# A nanobody against Mediator subunit 18

## The starting interface

The starting design was a 124-residue nanobody directed at Mediator of RNA polymerase II transcription subunit 18 from Rhabditida. All structures here are computed, and every gain, loss or neutral effect is an estimate rather than a measurement.

Target: MDPVVSREMLSTVPVTSQTSPSLSAYQCQECILYGSVLKEYETQLLQRLRGLCDPGQTEFHEHEMTFSLKTGQDPDVTVRLRRKFGTSDARNLLWHFRYISAPEADISCPTIVRKSIDSLIYSHDMMEFVKTLGLRMDYEYITKGYLFTKSNIKIVIGDITRTEKTGTYNPDLLKPLSDSLLIEMSVAQPDSKEYITNAKMLRDFADQLLPICDMQKVEYWRR

Starting nanobody: QVQLQESGGGLVQAGGSLRLSCAASGRTSSLFAMGWFRQAPGKEREFVATVLLIIDIMVYADFVKGRFTLSRDNAKNMVYLQMNSLKPEDTAVYYCGAVDLNKPSDSSSGIHYWGQGTQVTVSS

Structure prediction before any mutation:
């Protein structure tokens, strides 16, 4: 099981491994904060996180692609496809599909709150399906970094790179997107639950990164 | 393991309407997408409309321009294509197609199951 993709999905909703006939779609609410830190401060950031978080950080290296769905309504709906980068084994066919709703309009909430639907897809043909629908890729990134946890909080730190030419993903030719590491902190919960308790908990945890990083309600790196 | 059966095709005058139906049977619980494609004589099969079942979002080809509406009945595993304002260039065999979450394929289209097709003919 791919630890990067599987860990995010498993910690959001239960994953059935039985012969259940149901779809593996996982719908939840997420409380989210975003931040960035100059790469020159990576060592201090990681030391702080190791002190704050549960032991057992995970490394990941993934390819993320963002597509606009043509629904006939404005604005178009955006979906994300992710997979492990750079492997040719059979598990390279494992895709993480993600749909994220518009944020809740609760300005008093200290975090972003939004619904997500996530699914694991084992498919050789995902890119052919995308082509068959005529979908256009809005963005793609190669992200390498670390996943930490603190109880039900997930902390993702990523160095985002891109290639100059679509389809050319030689690690030696990847260009950094910025001089910063990007940080995402999130807590997932069942869709029908009150979220303000988790949002406050996440805000309080995120504030423990100060002054190294001030986590915000702004998702600026996916403009 | 999944069978798709189309119905509702036929002959209609330009400006008219038809409603296509697709019934899915078999092991349908792992389907990711289900929708409609068409093939005119001498042309490649092209995308018309699909529902991404796990997010319940309908996706349309550009040429549809609001003329066609996709809907579904989850209890019956049915997908419907309401086609309005039909034009002669809509004449084609319409196929129901489906994508399985857990079935690798060596297909070039990314569609894992196809129906037999239903003819739609729009006269001028």
């Amino acid at each position: 099981m791919d630890p990067v993709v599987s860990r995010e999905m498993l910690s959001t909703v239960p994953v059935t491994s039985q012969t259940s006939p149901s779809l593996s779609a996982y719908q939840c609410q997420e409380c989210i904060l975003y931040g960035s830190v100059l790469k020159e401060y990576e060592t201090q950031l990681l030391q702080r996180l190791r002190g704050l978080c549960d032991p057992g950080q995970t490394e990941f290296h993934e390819h993320e692609m963002t597509f606009s769905l043509k629904t006939g309504q404005d604005p178009d709906v955006t979906v994300r496809l992710r997979r492990k980068f750079g492997t040719s084994d059979a598990r390279n066919l494992l895709w993480h599909f993600r749909y994220i709703s518009a944020p809740e309009a609760d300005i008093s909430c200290p975090t972003i709150v939004r619904k997500s639907i996530d699914s694991l897809i084992y498919s050789h043909d995902m890119m052919e399906f995308v082509k068959t629908l005529g979908l256009r890729m809005d963005y793609e990134y190669i992200t390498k970094g670390y996943l930490f946890t603190k109880s039900n909080i997930k902390i993702v730190i990523g160095d985002i790179t891109r290639t100059e030419k679509t389809g050319t993903y030689n690690p030696d030719l990847l260009k950094p997107l910025s001089d910063s590491l990007l940080i995402e902190m999130s807590v997932a919960q069942p869709d029908s639950k009150e979220y303000i308790t988790n949002a406050k908990m996440l805000r309080d945890f995120a504030d423990q990164l100060l002054p190294i990083c001030d986590m915000q309600k702004v998702e600026y790196w996916r403009r | 393991q999944v069978q798709l059966q189309e119905s509702g095709g036929g002959l209609v005058q330009a400006g008219g309407s038809l409603r296509l139906s697709c019934a899915a049977s078999g092991r349908t619980s792992s389907l990711f997408a289900m929708g409609w494609f068409r093939q005119a004589p001498g042309k490649e099969r092209e995308f018309v409309a699909t529902v991404l079942l796990i997010i319940d979002i309908m996706v349309y080809a550009d040429f549809v321009k609001g003329r066609f509406t996709l809907s579904r009945d989850n209890a019956k595993n049915m997908v419907y294509l309401q086609m309005n304002s039909l034009k002669p260039e809509d004449t084609a065999v319409y196929y129901c197609g489906a994508v399985d979450l857990n079935k690798p394929s060596d297909s070039s289209s990314g569609i894992h199951y196809w129906g037999q097709g239903t003819q739609v003919t729009v006269s001028s």

Residues are numbered sequentially along each chain, not by an antibody scheme.

The nanobody lay across a largely hydrophobic surface formed by target strands and a helix. Its CDR2 residues I54, I55 and I57 covered a patch that included target V77, F97, Y99 and I117, while L52 reached target L69 and F129. The helical F129 also met F32 and A33 from CDR1, and V99 and I111 from CDR3.

Polar contacts bordered this surface. In the framework, Y60 formed a backbone hydrogen bond with target K70, and D62 made a salt bridge to the same lysine. In CDR3, L101 paired with the backbone of target Y122, S105 and H112 hydrogen-bonded to target D125, and the S109 backbone bonded to target T132.

Each variant was compared with the parent sequence, meaning the best design at that point. Mutations always refer to nanobody residues.

## CDR2 and the hydrophobic surface

With L52->T, predicted binding was much weaker. The leucine had bridged target L69 and F129, whereas the threonine variant could not be placed reliably on the target. Threonine is shorter and carries a hydroxyl, so it probably lacked the reach and nonpolar character to fill that space. The parent sequence was kept.

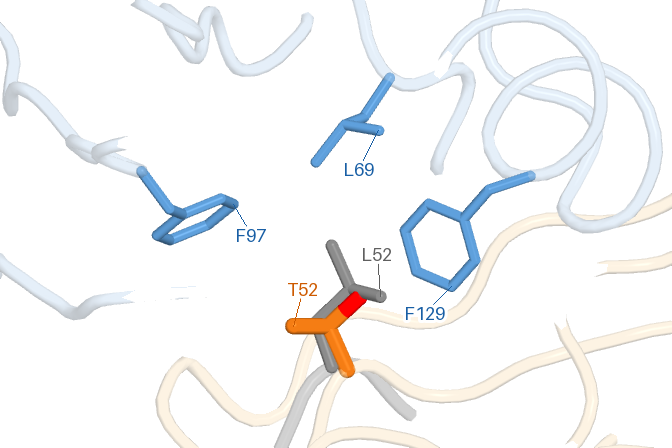
L52->T near target L69, F97 and F129, with the old side chain in gray, the new one in orange and target residues in blue. In every panel, a dashed line is a polar contact in that particular model; the description keeps to bonds found in a majority of the models.

I55->Q came out far behind in the prediction and was dropped. The isoleucine had nestled against F97, Y99 and I117 on the target's strands. With glutamine, the modelled complex was too uncertain to read for contacts. An amide needs hydrogen-bond partners once it leaves water, and this patch likely offered few.

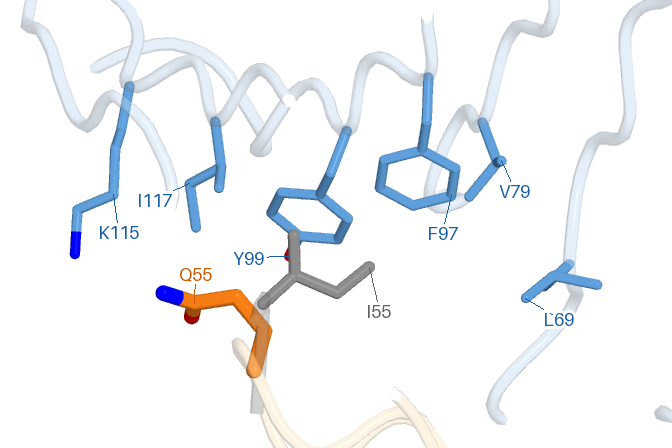
I55->Q with target L69, V79, F97, Y99, K115 and I117.

## CDR3 beside the target helix

Predicted affinity was higher with I111->F. Isoleucine had contacted target F129, and phenylalanine kept that contact while extending to L133, one helical turn along. The broader ring appeared to cover more of the helix's hydrophobic face. This variant became the parent sequence.

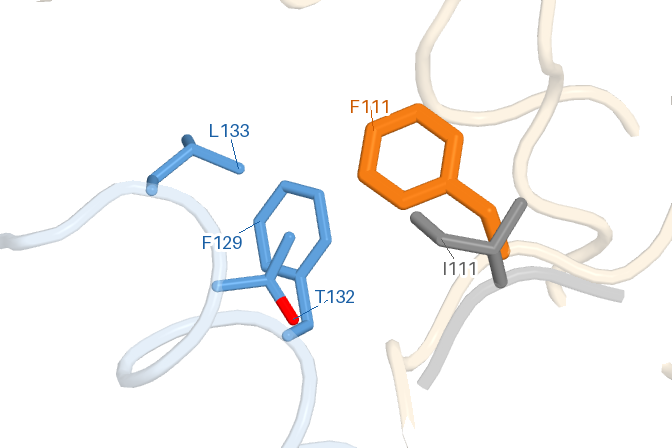
I111->F with target F129, T132 and L133.

Next door, G110->D had a strongly negative predicted effect. The glycine had only grazed target D125, E128 and F129. Aspartate hydrogen-bonded to target S123 and lay against F129, but the pose shifted. Nanobody L101, P104 and S105 gained contacts with target S119, Y122 and H124, respectively, while A33 and L52 lost F129 and V59 lost L69. The new contacts apparently did not repay the lost hydrophobic packing, and a negative charge may also have suited this acidic neighborhood poorly.

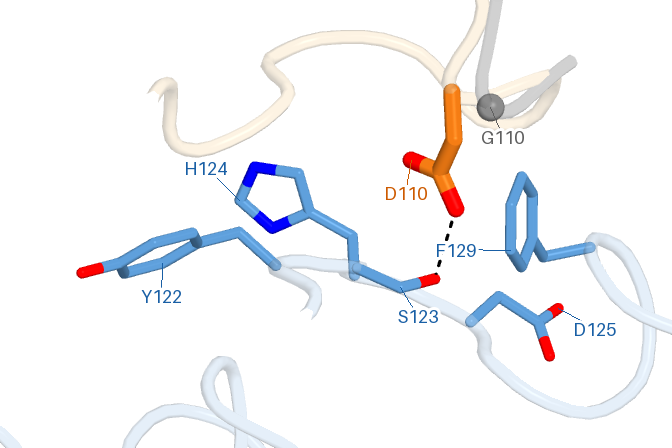
G110->D with target Y122, S123, H124, D125 and F129, the old binder overlaid on the new pose.

G110->S was predicted to be harmful, though by a smaller margin. Serine contacted target E128 and F129 and hydrogen-bonded to T132, but the bond from the nanobody's S109 backbone to T132 disappeared. Since even a small, neutral side chain carried a cost, the loop probably relied on glycine's compactness or backbone freedom. G110 stayed.

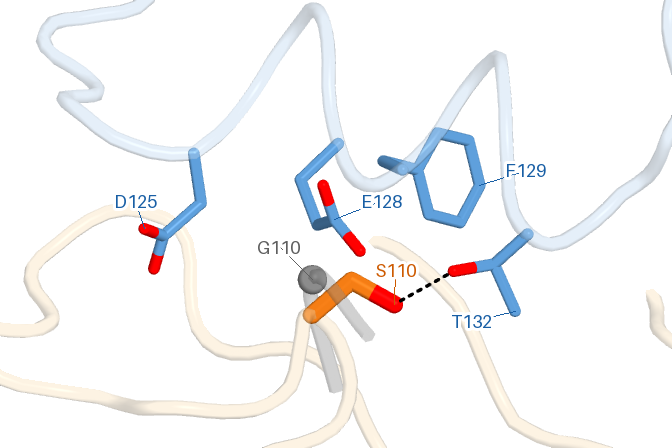
G110->S with target D125, E128, F129 and T132.

## CDR2 across the strands and adjoining loop

I55->F made predicted binding far weaker and was not adopted. The isoleucine's contacts with target F97, Y99 and I117 gave way to a complex with no dependable arrangement. Phenylalanine is hydrophobic too, so polarity alone could not account for the sensitivity of this position. The patch seemed to need a compact, branched shape as well.

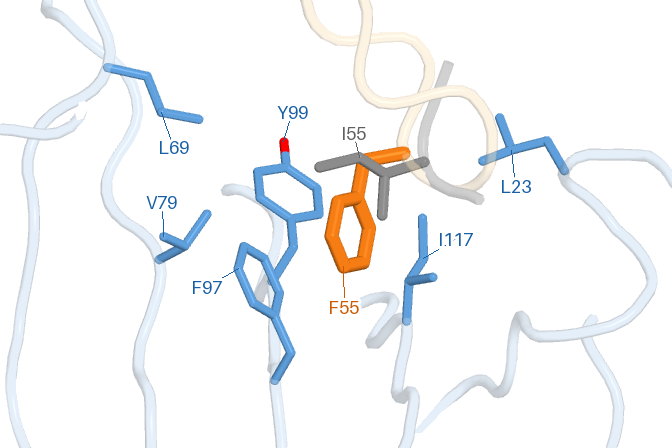
I55->F with target L23, L69, V79, F97, Y99 and I117.

L52->T, now made in the parent sequence containing F111, again came out far behind in the prediction. No trustworthy pose emerged to replace the one in which leucine spanned target L69 and F129. The added packing at position 111 apparently could not compensate, and L52 remained.

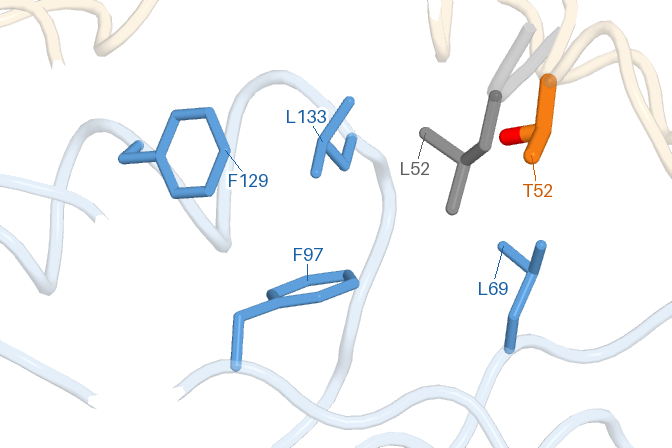
L52->T with target L69, F97, F129 and L133.

For I55->E, predicted affinity was much lower. The variant's placement was again unresolved, so no new contacts could be assigned. Putting a carboxylate against target F97, Y99 and I117 would be expected to carry a high desolvation cost. The amide, aromatic and acidic replacements together suggested that both the shape and the hydrophobicity of isoleucine mattered, and it was retained.

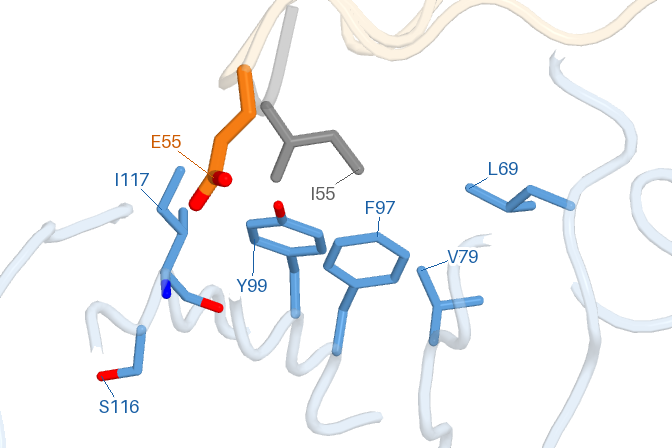
I55->E with target L69, V79, F97, Y99, S116 and I117, the variant overlaid on the earlier design's pose.

The predicted effect of I57->F was strongly negative. Isoleucine had rested on target V77 and Y99, but the ring lay against L69 and T71 in the adjoining target loop. Nanobody L52 and V59 both lost L69, and Y60 lost its backbone bond to target K70. The larger side chain seemed to displace its neighbors from that loop, and it was not kept.

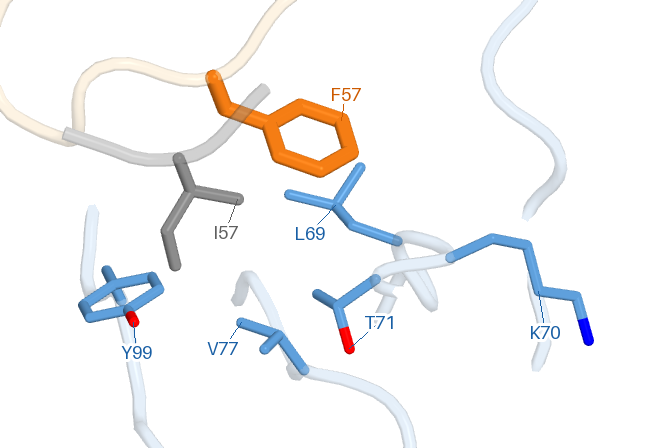
I57->F with target L69, K70, T71, V77 and Y99.

## CDR3 along the target's polar edge

S105->Q came out behind the parent sequence in the prediction. Serine's hydrogen bond to target D125 was replaced by backbone pairing with Y122 and H124 and packing against Y122, S123 and F129. Nanobody F47, L52 and D106 also picked up target G134, L133 and H124, respectively. However, A33 and L52 lost target F129, and L101 lost its packing against I121. As with G110->D, new contacts may have been outweighed by disturbance of the hydrophobic center. S105 was kept.

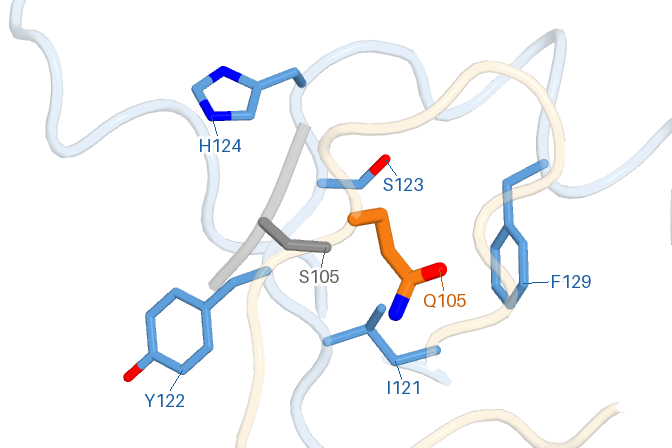
S105->Q with target I121, Y122, S123, H124 and F129, the old binder overlaid on the new pose.

Predicted binding was weaker with S107->R, which was discarded. The serine had only marginal contact with target D125 and E128. Although arginine might seem a natural partner for these acids, it bonded to D125 through its backbone and formed no salt bridge. The contacts did not explain the decline.

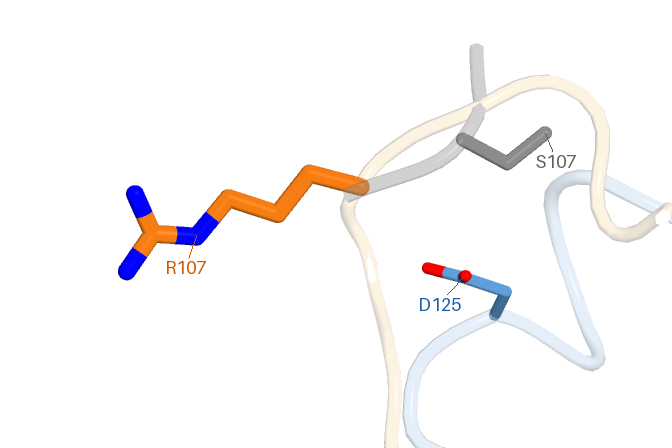
S107->R with target D125.

## CDR2 near the framework

M58->L was predicted to be very harmful. Methionine had merely brushed target K70 and T71, yet the leucine variant had no reliable placement on the target. So little direct contact could not explain the result, although the branched side chain may have altered the shape of CDR2. M58 stayed in place.

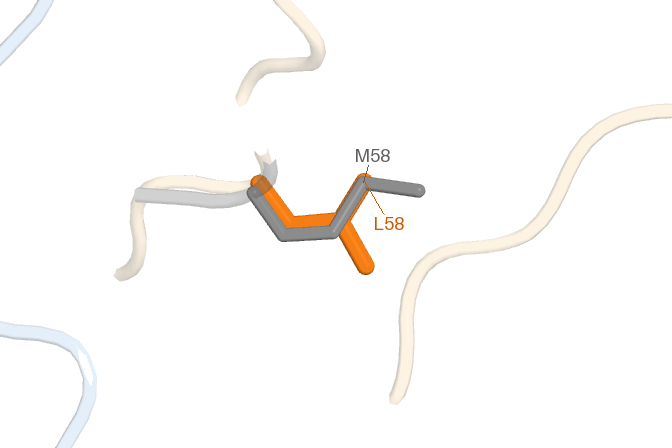
M58->L, with no target residue close enough to be drawn.

I57->W gave much lower predicted affinity. Like phenylalanine, tryptophan left target V77 and Y99 for L69 and T71. Nanobody L52 lost target L69, and Y60 lost both its backbone bond to K70 and its contact with T71. New contacts from F47, I54 and V59 to target T132, I117 and L133, respectively, apparently did not make up for this. Both aromatic residues seemed too bulky for the site, and I57 was retained.

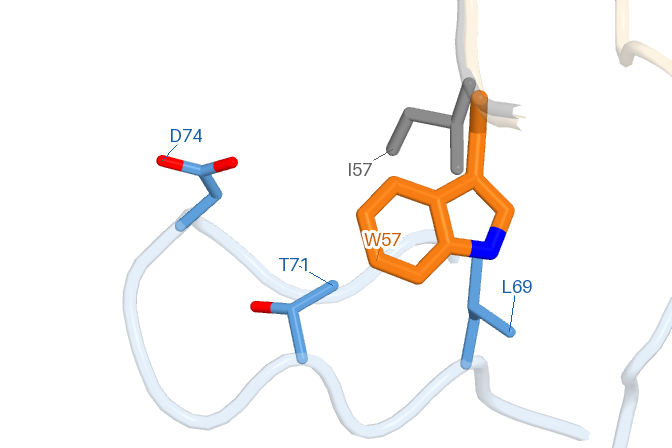
I57->W with target L69, T71 and D74, the old binder overlaid on the new pose.

## CDR3 beside target H124 and D125

D106->H came out ahead in the prediction. The aspartate had sat at the fringe of target D125, one acid near another. Histidine instead rested against target H124, and the backbone of nanobody P104 gained a hydrogen bond to that residue. Relief of charge repulsion and closer packing may both have contributed. The variant, carrying H106 and F111, became the parent sequence.

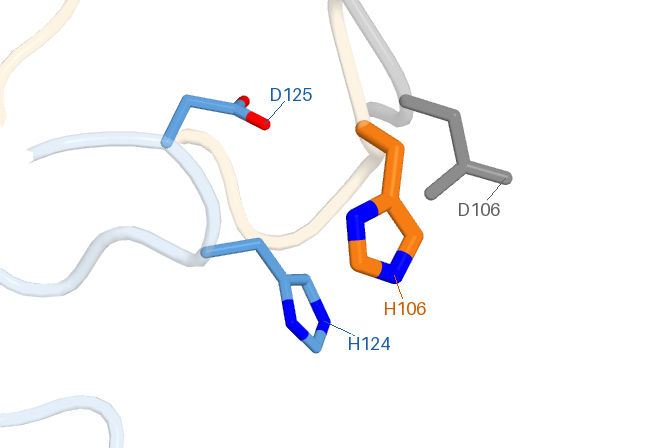
D106->H with target H124 and D125.

The predicted effect of S107->G was negative. In this parent sequence, the serine's backbone hydrogen-bonded to target D125, and glycine preserved that bond, so the contacts offered no explanation. Serine may have supported a loop conformation that neither glycine nor arginine held as well. It was kept.

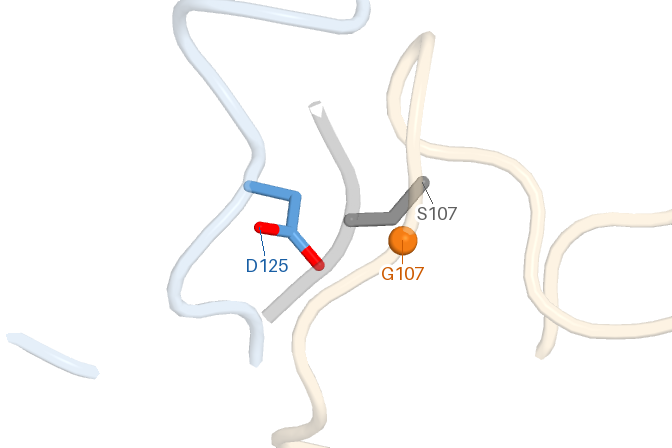
S107->G with target D125.

## CDR1 between strands and helix

With F32->M, predicted affinity was lower, and the parent sequence was unchanged. Both side chains contacted target F97, I121 and F129. The identical partners left the cause open, but a rigid ring plausibly fitted between the target's phenylalanines better than a slender, flexible methionine.

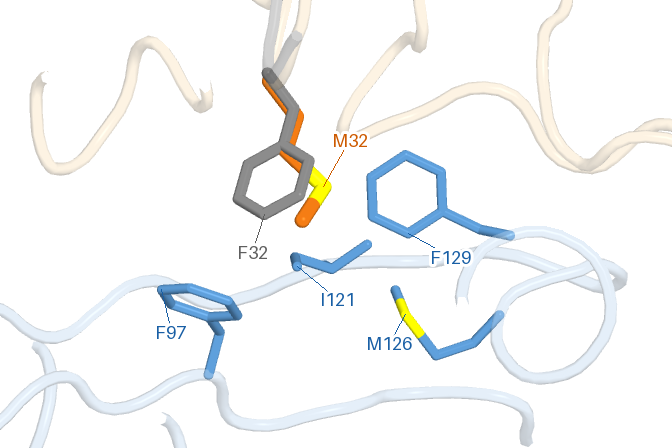
F32->M with target F97, I121, M126 and F129.

## The resulting complex

The best design overall carried D106->H/I111->F. Its predicted binding was much stronger than that of the starting nanobody, and its interface was modelled with confidence.

Final nanobody: QVQLQESGGGLVQAGGSLRLSCAASGRTSSLFAMGWFRQAPGKEREFVATVLLIIDIMVYADFVKGRFTLSRDNAKNMVYLQMNSLKPEDTAVYYCGAVDLNKPSHSSSGFHYWGQGTQVTVSS

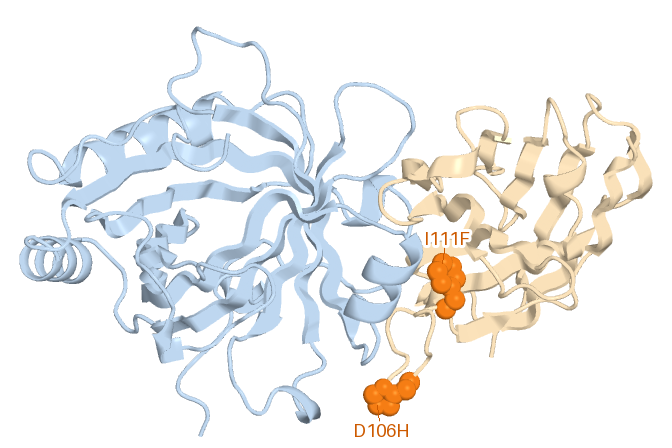
The whole final complex, with the target in pale blue, the nanobody in pale orange and the side chains that differ from the start as orange spheres.

## What the target favors

The predictions favored a closely fitted hydrophobic center. On the nanobody, that meant leucine at 52 between target L69 and F129, and compact isoleucines at 55 and 57 over the strands bearing target V77, F97, Y99 and I117. Aromatic rings were preferred at 32, between the strands and helix, and at 111, across target F129 and L133.

At the edges, the favored design kept backbone pairing from Y60 to target K70 and from L101 to target Y122, along with the salt bridge from D62 to K70. Beside target H124 and D125, the predictions preferred histidine over aspartate at 106 and serines at 105 and 107. M58 and G110 were best left alone despite their minimal direct contact.

The predictions argued against polar side chains at 52 and 55, aromatic bulk at 55 and 57, and new peripheral contacts gained at the expense of packing around target L69 and F129.